The surface this binder covers is mostly helical, a patch of nonpolar side chains mixed with charged ones and edged by loops. It belongs to the target, glutathione-dependent dehydroascorbate reductase.

Target sequence: MNSTRRSKMTVFSDPICPFSHQIRIILHEKEIDANIESLTEGNWPEEVAIANPYGIGPTLFDRDLVLFNASVIAEYLDERFPHPPLMPVDPVARAKTRLMLYRVDKDWYSHWNVISGREKGNVSKARKTIQEDLTVLAPLFEDSAFFMGDEFSILDCTLAPLLWRLPALKIKLPASAAAVEKYAQKIFRRESFQLSLTPAEKAMR

Starting binder sequence: SEEQIAKLEKILKDLQALVAELKAAGNDPELEEETESLIHQVEWAIFLVEMAGEGVTPKQKKATDKMIAILEGTKRALEAR

The two are predicted to dock like this:
């Protein structure tokens, strides 16, 4: 990596990966002046492949610091660039937020892994699980300005890429889940979200 | 609220008993899978109500009651089969 790239924060970002998408939203929400380098599937630069041995998601280089995993990167960015805040300050609220992030990852993004072919599993069941979970939970989206709160947060950054991908995942929400779609459209209309979209992600809709 | 959590926990216990009966009988794998899926949804619901904690608005309480009614109605449909 040359010295010019080390003097400016660089995020290697897959153009269709929802985990990379979460970080791109955060970069734009915080107006962080970072290089966003596009990864090519099957042709990761060696430095990135070494830094991120799991072959998925974003990789951040910030001077000598190298980070992978969207959750780790997201909290680093929120702490390094504290405004606007994406996490609460209270320790109990922070712990609850982290549990929420963990559940979304384990229970919903795990199914994206199956549907996208990254993990073995029943694709039809994975689609059905996401659809049914969002449908049952839809009433809760009706009465909050944002996911589980009154302010835009890291939870919205984490959930929005999944909701954007529902048509591409062949998941159609029923009319009874209209509150989820209304919430999604509110997040999609944010400038940060619009700026975060790659051409490939725009084509998903 | 604690009352809403208690309702959800009762739904969960009823479904756990149903899935245990279905596994013992071993003759309706589709209903067994549907019952397990509903257990998952009830567990999500309990989690979200616990994360919301105290101090939720009347609208948020009403939204949770709608979710509980949906889950209970689905449980009753599975029990009827």
């Amino acid at each position: 990596m040359n010295s010019t790239r080390r003097s400016k924060m660089t995020v290697f970002s897959d153009p269709i990966c929802p985990f990379s998408h979460q970080i791109r939203i955060i970069l734009h929400e915080k107006e962080i002046d970072a290089n966003i380098e596009s990864l090519t599937e099957g042709n990761w630069p060696e430095e990135v492949a070494i830094a991120n041995p799991y072959g998925i998601g974003p990789t951040l280089f910030d001077r000598d610091l190298v980070l992978f995993n969207a959750s780790v990167i997201a909290e680093y960015l929120d702490e390094r660039f504290p405004h606007p805040p994406l996490m609460p300050v209270d320790p109990v609220a922070r712990a609850k937020t982290r549990l929420m992030l963990y559940r979304v990852d384990k229970d919903w993004y795990s199914h994206w892994n199956v549907i996208s072919g990254r993990e073995k599993g029943n694709v039809s069941k994975a689609r059905k699980t996401i659809q049914e979970d969002l449908t049952v939970l839809a009433p809760l989206f009706e009465d909050s300005a944002f996911f589980m709160g009154d302010e835009f947060s890291i939870l919205d950054c984490t959930l929005a890429p999944l909701l954007w991908r529902l048509p591409a995942l062949k998941i159609k929400l029923p009319a009874s889940a209209a509150a989820v779609e209304k919430y999604a459209q509110k997040i999609f209309r944010r400038e940060s979200f619009q700026l975060s979209l790659t051409p490939a992600e725009k084509a998903m809709r | 609220s604690e009352e809403q959590i208690a309702k959800l926990e009762k739904i969960l216990k009823d479904l756990q008993a149903l899935v245990a009966e279905l596994k013992a009988a071993g003759n309706d794998p589709e209903l067994e899978e549907e019952t397990e899926s509903l257990i998952h949804q009830v567990e999500w619901a309990i989690f979200l109500v616990e994360m919301a904690g105290e101090g939720v608005t009347p609208k948020q309480k009403k939204a949770t009651d709608k979710m509980i009614a949906i889950l209970e109605g689905t449980k009753r449909a599975l029990e009827a089969r």

The binder is an 81-residue minibinder that meets the target with its second and third helices; every residue numbered above 81 here is the target's. All structures and binding effects described are computed, and none comes from a laboratory measurement. Each design is made from the best design so far, and its substitutions carry forward only if it improves on it.

Problem: May I ask whether A45L in helix 2, with T64L in helix 3, is bad news for binding?

Solution: No, the predicted news is neither good nor bad. L45 only grazes target L137, while position 64 gives up a faint contact with L140. Neither leucine engages the target much, and the starting design stays.

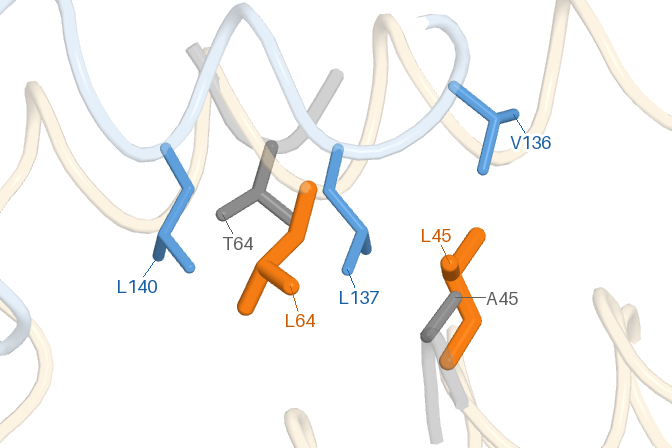
A45L and T64L are shown with target V136, L137 and L140, with old side chains gray, new ones orange and target residues blue. In every panel, a dashed line is a polar contact in that particular model; only those that persist from model to model count as bonds in the text.

Problem: Is F47Q, in helix 2, expected to increase affinity for the target?

Solution: No; essentially no change is expected. Glutamine loses the ring's contact with target R103 but still lies against L99 and M100, suggesting that an aromatic side chain is optional here.

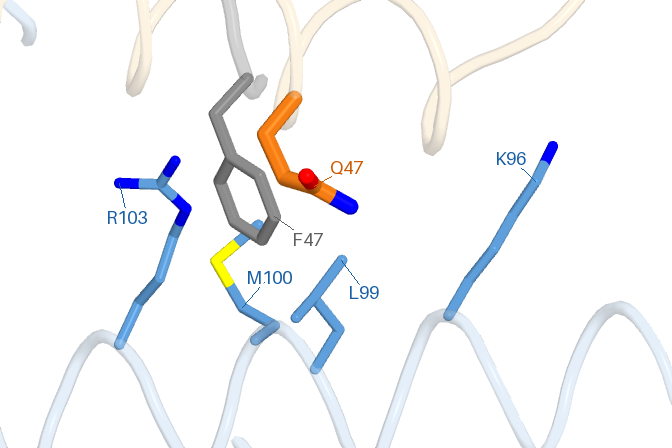
F47Q is shown with target K96, L99, M100 and R103.

Problem: How do S37K in helix 2 and A63R in helix 3 alter the way the binder recognises the target?

Solution: Predicted recognition worsens. Where serine hardly reached target E132, K37 forms a salt bridge, but it also approaches the positive K128. R63 hydrogen-bonds to the E132 region's neighbouring loop at the backbone of E142, while binder M67 loses V136 and L137. The new polar contacts may not repay that lost packing, though neither substitution can be blamed alone.

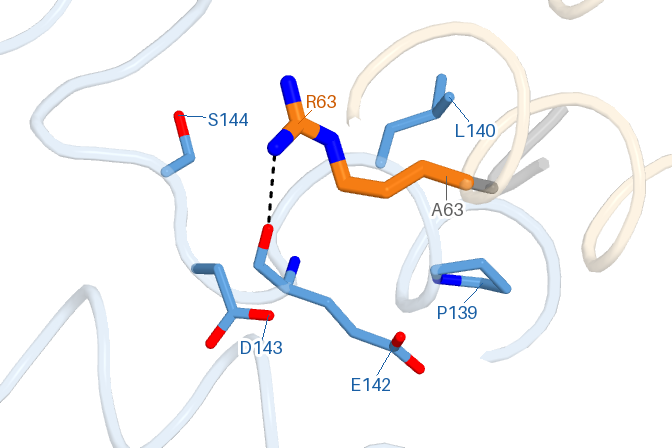
A63R is shown with target P139, L140, E142 and D143.

Problem: Are W44Y and M51D, both in helix 2, bad news for binding?

Solution: Yes, the predicted news is very bad. W44 had rested against target R103, D107, W108 and L137, hydrogen-bonding to D107, and M51 against K96, L99 and M100. The altered binder cannot be placed reliably, so there are no new contacts to examine. The smaller ring, the charge beside nonpolar residues, or both could be responsible.

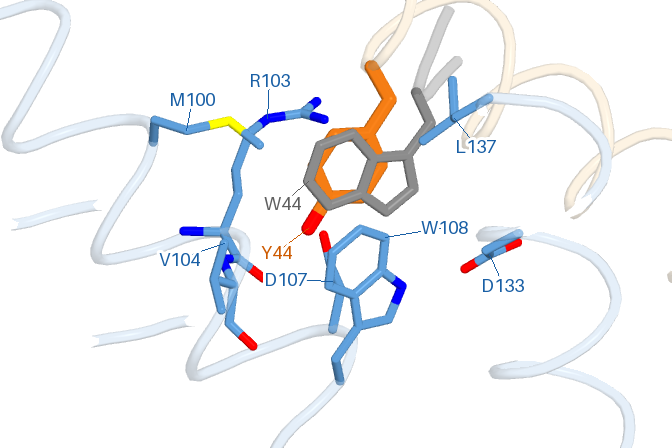
W44Y is shown with target residues including R103, D107, W108 and L137.

Problem: Are H40L and E50D, in helix 2, expected to increase affinity?

Solution: No; a decrease is expected. Histidine lay against target D107 and hydrogen-bonded to D133, whereas leucine merely brushes R103. Position 50 skims K96 either way, so the loss of a polar partner for the two aspartates is the likelier cause.

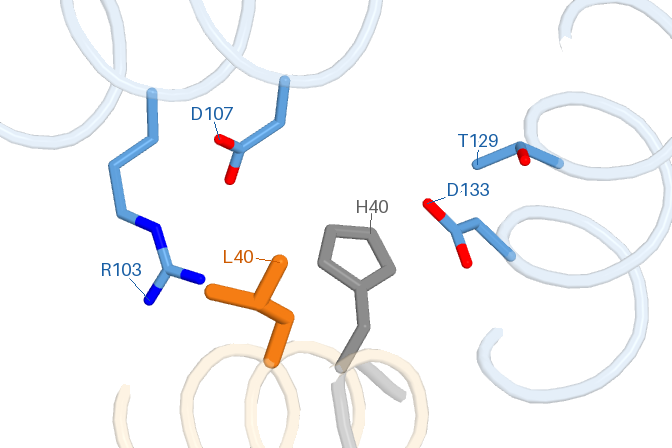
H40L is shown with target R103, D107, T129 and D133.

Problem: How does Q60E, in helix 3, alter recognition?

Solution: Modelled recognition is about the same. Glutamine made only glancing contact with target D143 and S144. Glutamate brings its charge near the similarly negative D150, apparently at little cost.

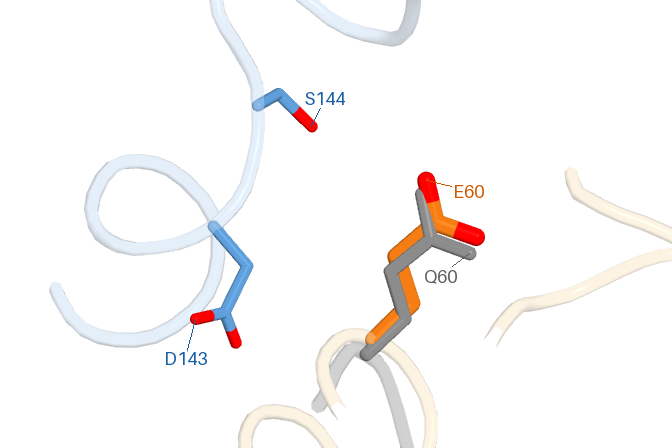
Q60E is shown with target D143 and S144.

Problem: If you don't mind my asking, are K23E in helix 1 and P58E in helix 3 bad news for binding?

Solution: No, they are predicted to be neither good nor bad. Neither position holds a lasting contact with the target, before or after.

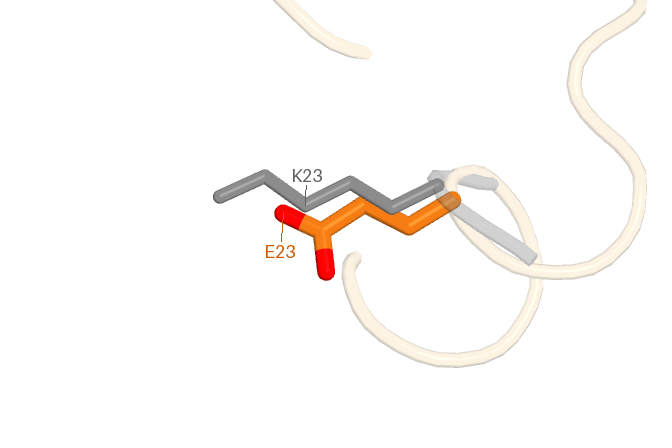
K23E is shown, with no target residue near enough to draw.

Problem: Are E33D and L48A, in helix 2, expected to increase affinity?

Solution: Yes, an increase is expected, and this becomes the best design so far. D33 keeps the salt bridge to target K125. Leucine had pressed against M100, L137, L140 and M148; alanine only grazes the last three, while binder W44 gains M100 and Q41 settles against E132. A smaller residue at 48 may let the helix seat better, but the two substitutions are not tested separately.

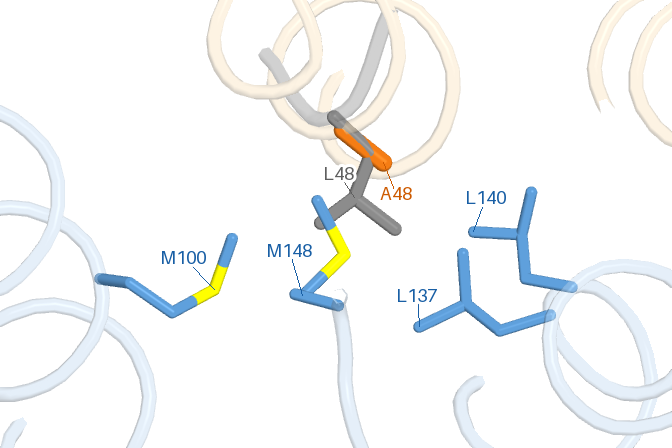
L48A is shown with target M100, L137, L140 and M148.

Problem: How does E50D on its own alter recognition?

Solution: Computed recognition is essentially unchanged. Both acids scarcely reach target K96. This supports the inference that H40L caused the earlier decline when the two came together.

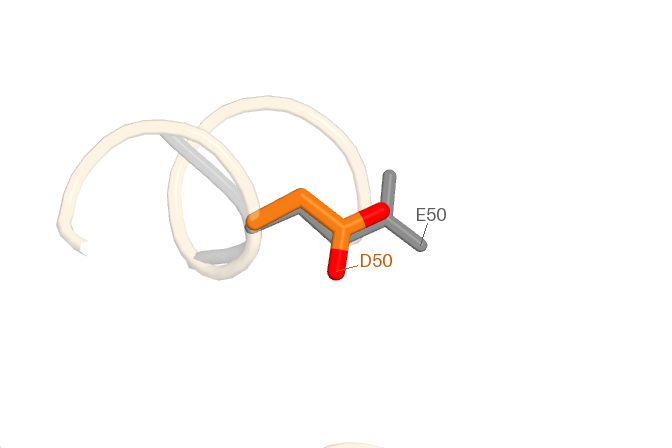
E50D is shown, with no target residue close enough to include.

Problem: Is Q41E in helix 2, together with F47Q, bad news for binding?

Solution: Yes, predicted binding is far worse. Q41 hydrogen-bonded to target E132; E41 still touches V136 but sets a negative charge beside E132 and D133. Q47 retains L99, M100 and R103, and was tolerated in the starting design, so repulsion at 41 is the probable explanation.

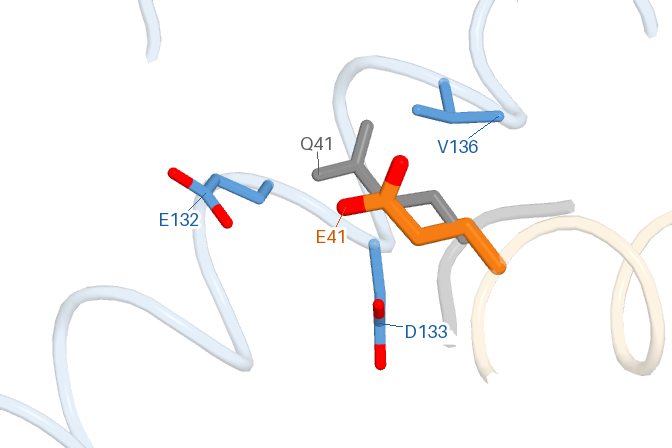
Q41E is shown with target E132, D133 and V136.

Problem: Are W44V and M51Y expected to increase affinity?

Solution: No; a large decrease is expected. Valine keeps only target L137 from tryptophan's broad footprint and cannot hydrogen-bond to D107. Y51 trades L99 for M148, L155 and a hydrogen bond to T97. Losing the large ring probably dominates, although tyrosine's share is unknown.

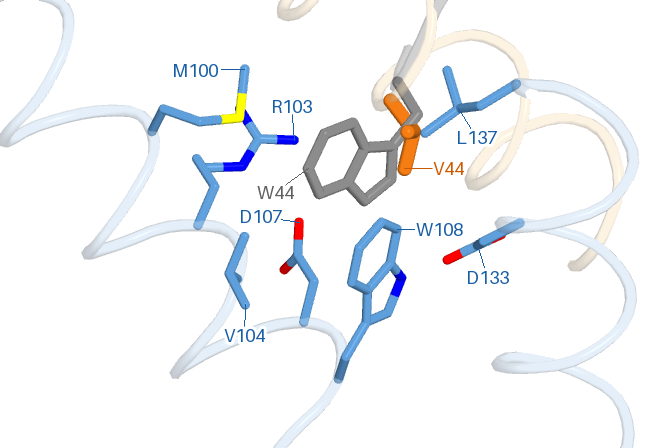
W44V is shown with target residues including M100, D107, W108 and L137.

Problem: How does V49L, in helix 2, alter recognition?

Solution: Predicted recognition improves, and V49L joins E33D and L48A in the best design so far. Valine had no stable contact, whereas the longer leucine reaches the nonpolar target L140. Contacts along helix 3 change too: binder K59 gains a salt bridge to D143 and Q60 a hydrogen bond to the L140 backbone, while K66 loses P139 and E142. The benefit may therefore be partly indirect.

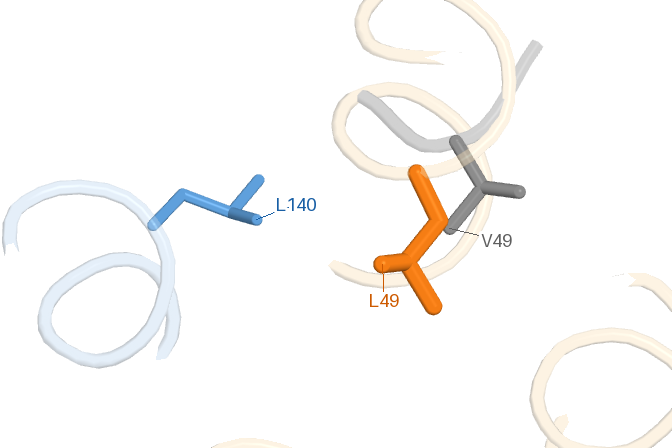
V49L is shown with target L140.

Problem: Might I ask whether K59R, in helix 3, is bad news for binding?

Solution: No, the prediction is neither good nor bad. Arginine preserves the salt bridge to target D143 and adds contact with E142. Either positive side chain seems to suit this acidic loop, and lysine stays.

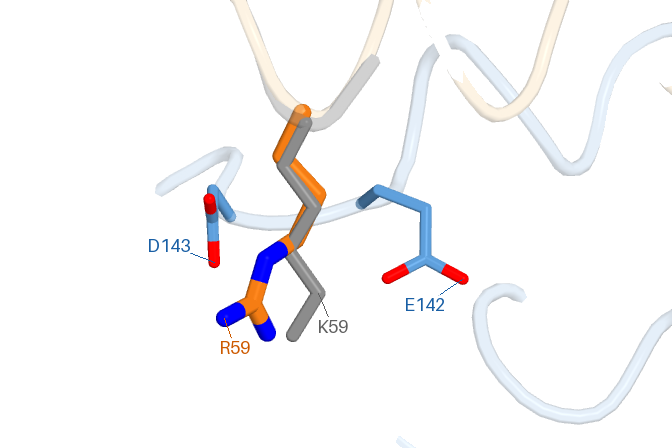
K59R is shown with target E142 and D143.

Problem: Is A17E in helix 1, combined with K59R, expected to increase affinity?

Solution: No; about the same affinity is expected. Position 17 does not engage the target in either form, and R59 again pairs with target D143. Binder L49 loses its contact with L140 without evident penalty.

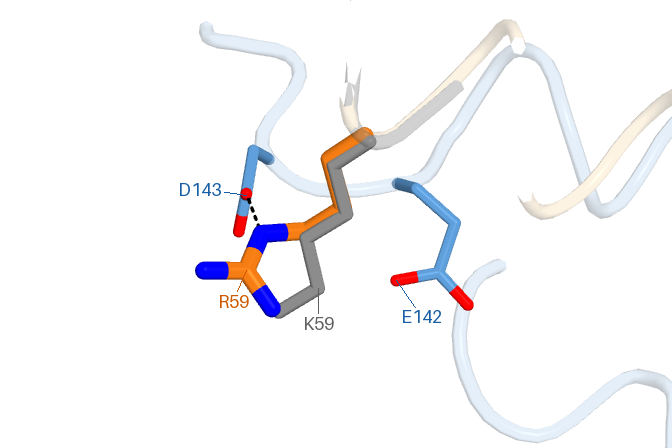
K59R is shown beside target E142 and D143.

Problem: How does W44D alter recognition?

Solution: Modelled recognition worsens sharply. Aspartate forms a salt bridge with target R103, but it gives up the ring's extensive packing and hydrogen bond and sits near the negative D107 and D133. Binder H40 also loses D107. This lone substitution shows that position 44 matters in itself, and lost tryptophan contacts would fit the tyrosine and valine designs too.

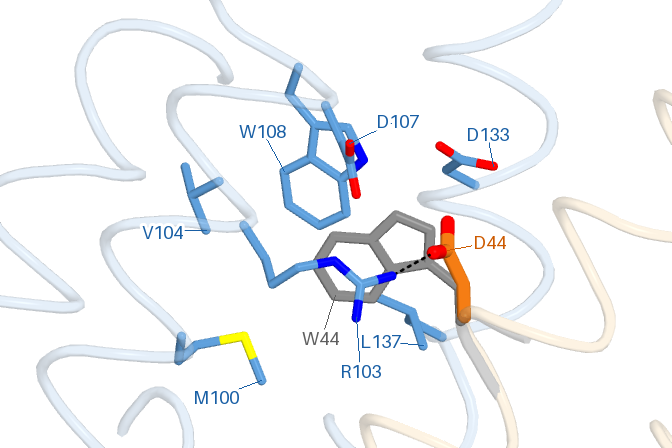
W44D is shown with target residues including R103, D107, W108 and D133.

Problem: Is E34D, in helix 2, bad news for binding?

Solution: No, it is computed to be neither good nor bad. Glutamate had no persistent contact, and aspartate keeps the same charge while only brushing target K128.

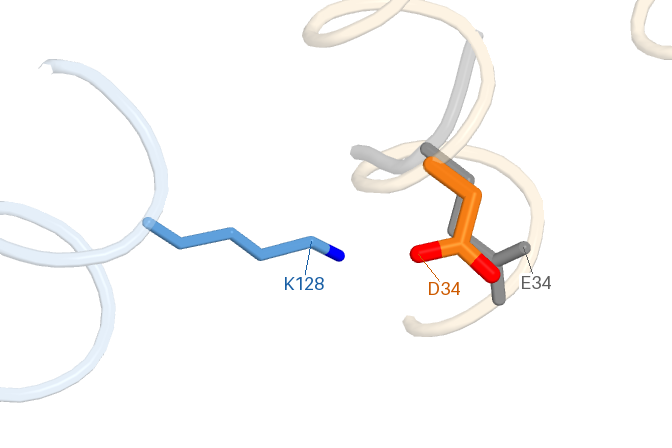
E34D is shown with target K128.

Problem: Is A45L on its own expected to increase affinity?

Solution: Yes, an increase is expected, and the substitution is kept. Alanine hardly reached target V136, whereas leucine rests against it, a natural nonpolar pairing, although binder L49 loses L140. A45L brought no gain earlier alongside T64L, so either that partner masked it or the intervening substitutions changed its setting.

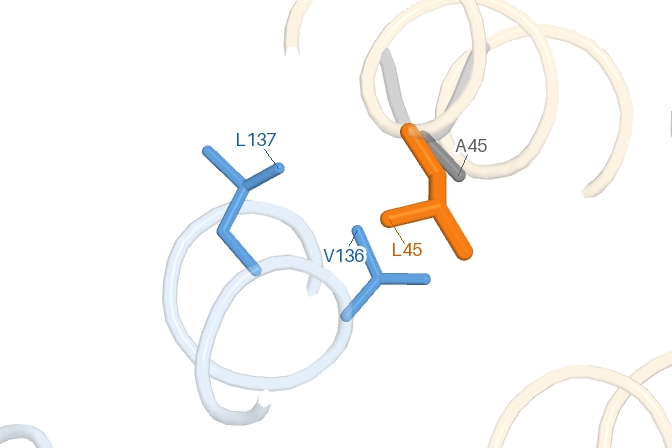
A45L is shown with target V136 and L137.

Problem: How does A48K alter recognition?

Solution: Predicted recognition becomes far worse. Where alanine made only light contact, lysine pushes against target M100, L137, L140 and F147. It probably buries a charge among nonpolar residues with no partner, and its length may crowd the site. More contact need not mean a better fit.

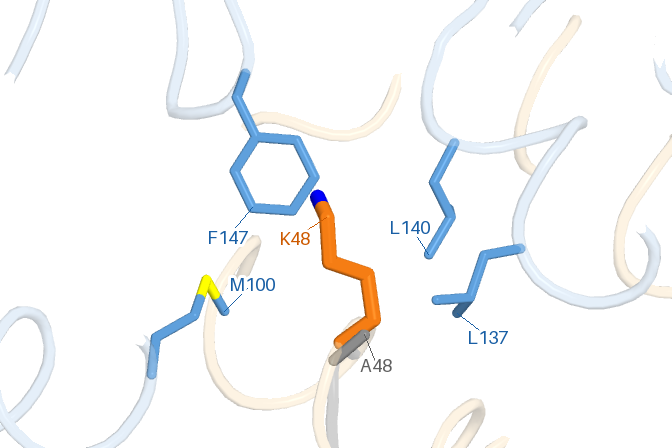
A48K is shown with target M100, L137, L140 and F147.

The best design overall carries E33D, A45L, L48A and V49L. It is predicted to bind far better than the start, and its interface is modelled with confidence.

Final binder sequence: SEEQIAKLEKILKDLQALVAELKAAGNDPELEDETESLIHQVEWLIFALEMAGEGVTPKQKKATDKMIAILEGTKRALEAR

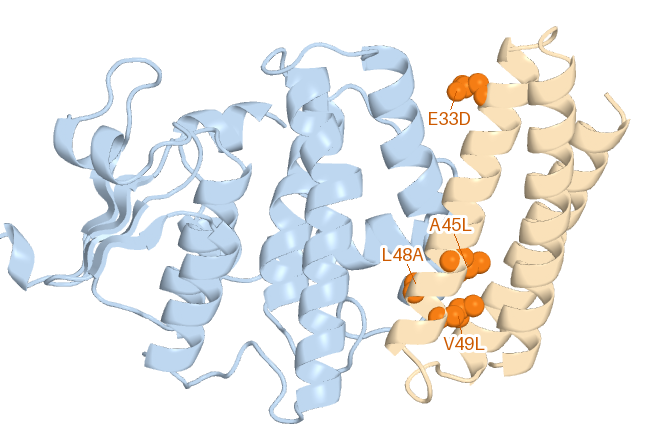
The final complex is shown with the target pale blue, the binder pale orange and the side chains that differ from the start as orange spheres.

The predictions favor a binder anchored by tryptophan at 44, spread across target M100, R103, W108, D133 and L137 and hydrogen-bonded to D107. Nearby they favor hydrogen-bonding side chains without negative charge, H40 and Q41, facing target D133 and E132. They prefer leucine at 45, against V136, and at 49, although its contact with L140 does not persist. Position 48 appears best small and uncharged, with the caveat that alanine arrived together with D33, which pairs with target K125.

Binder F47 and M51 cover target L99 and M100, with glutamine tolerated at 47. In helix 3, lysine or arginine at 59 suits target D143, while the nonpolar M67 and L71 lie against V136. The predictions argue against replacing the tryptophan, placing acids beside target D107, E132 and D133, or pushing a charge into the nonpolar site facing position 48.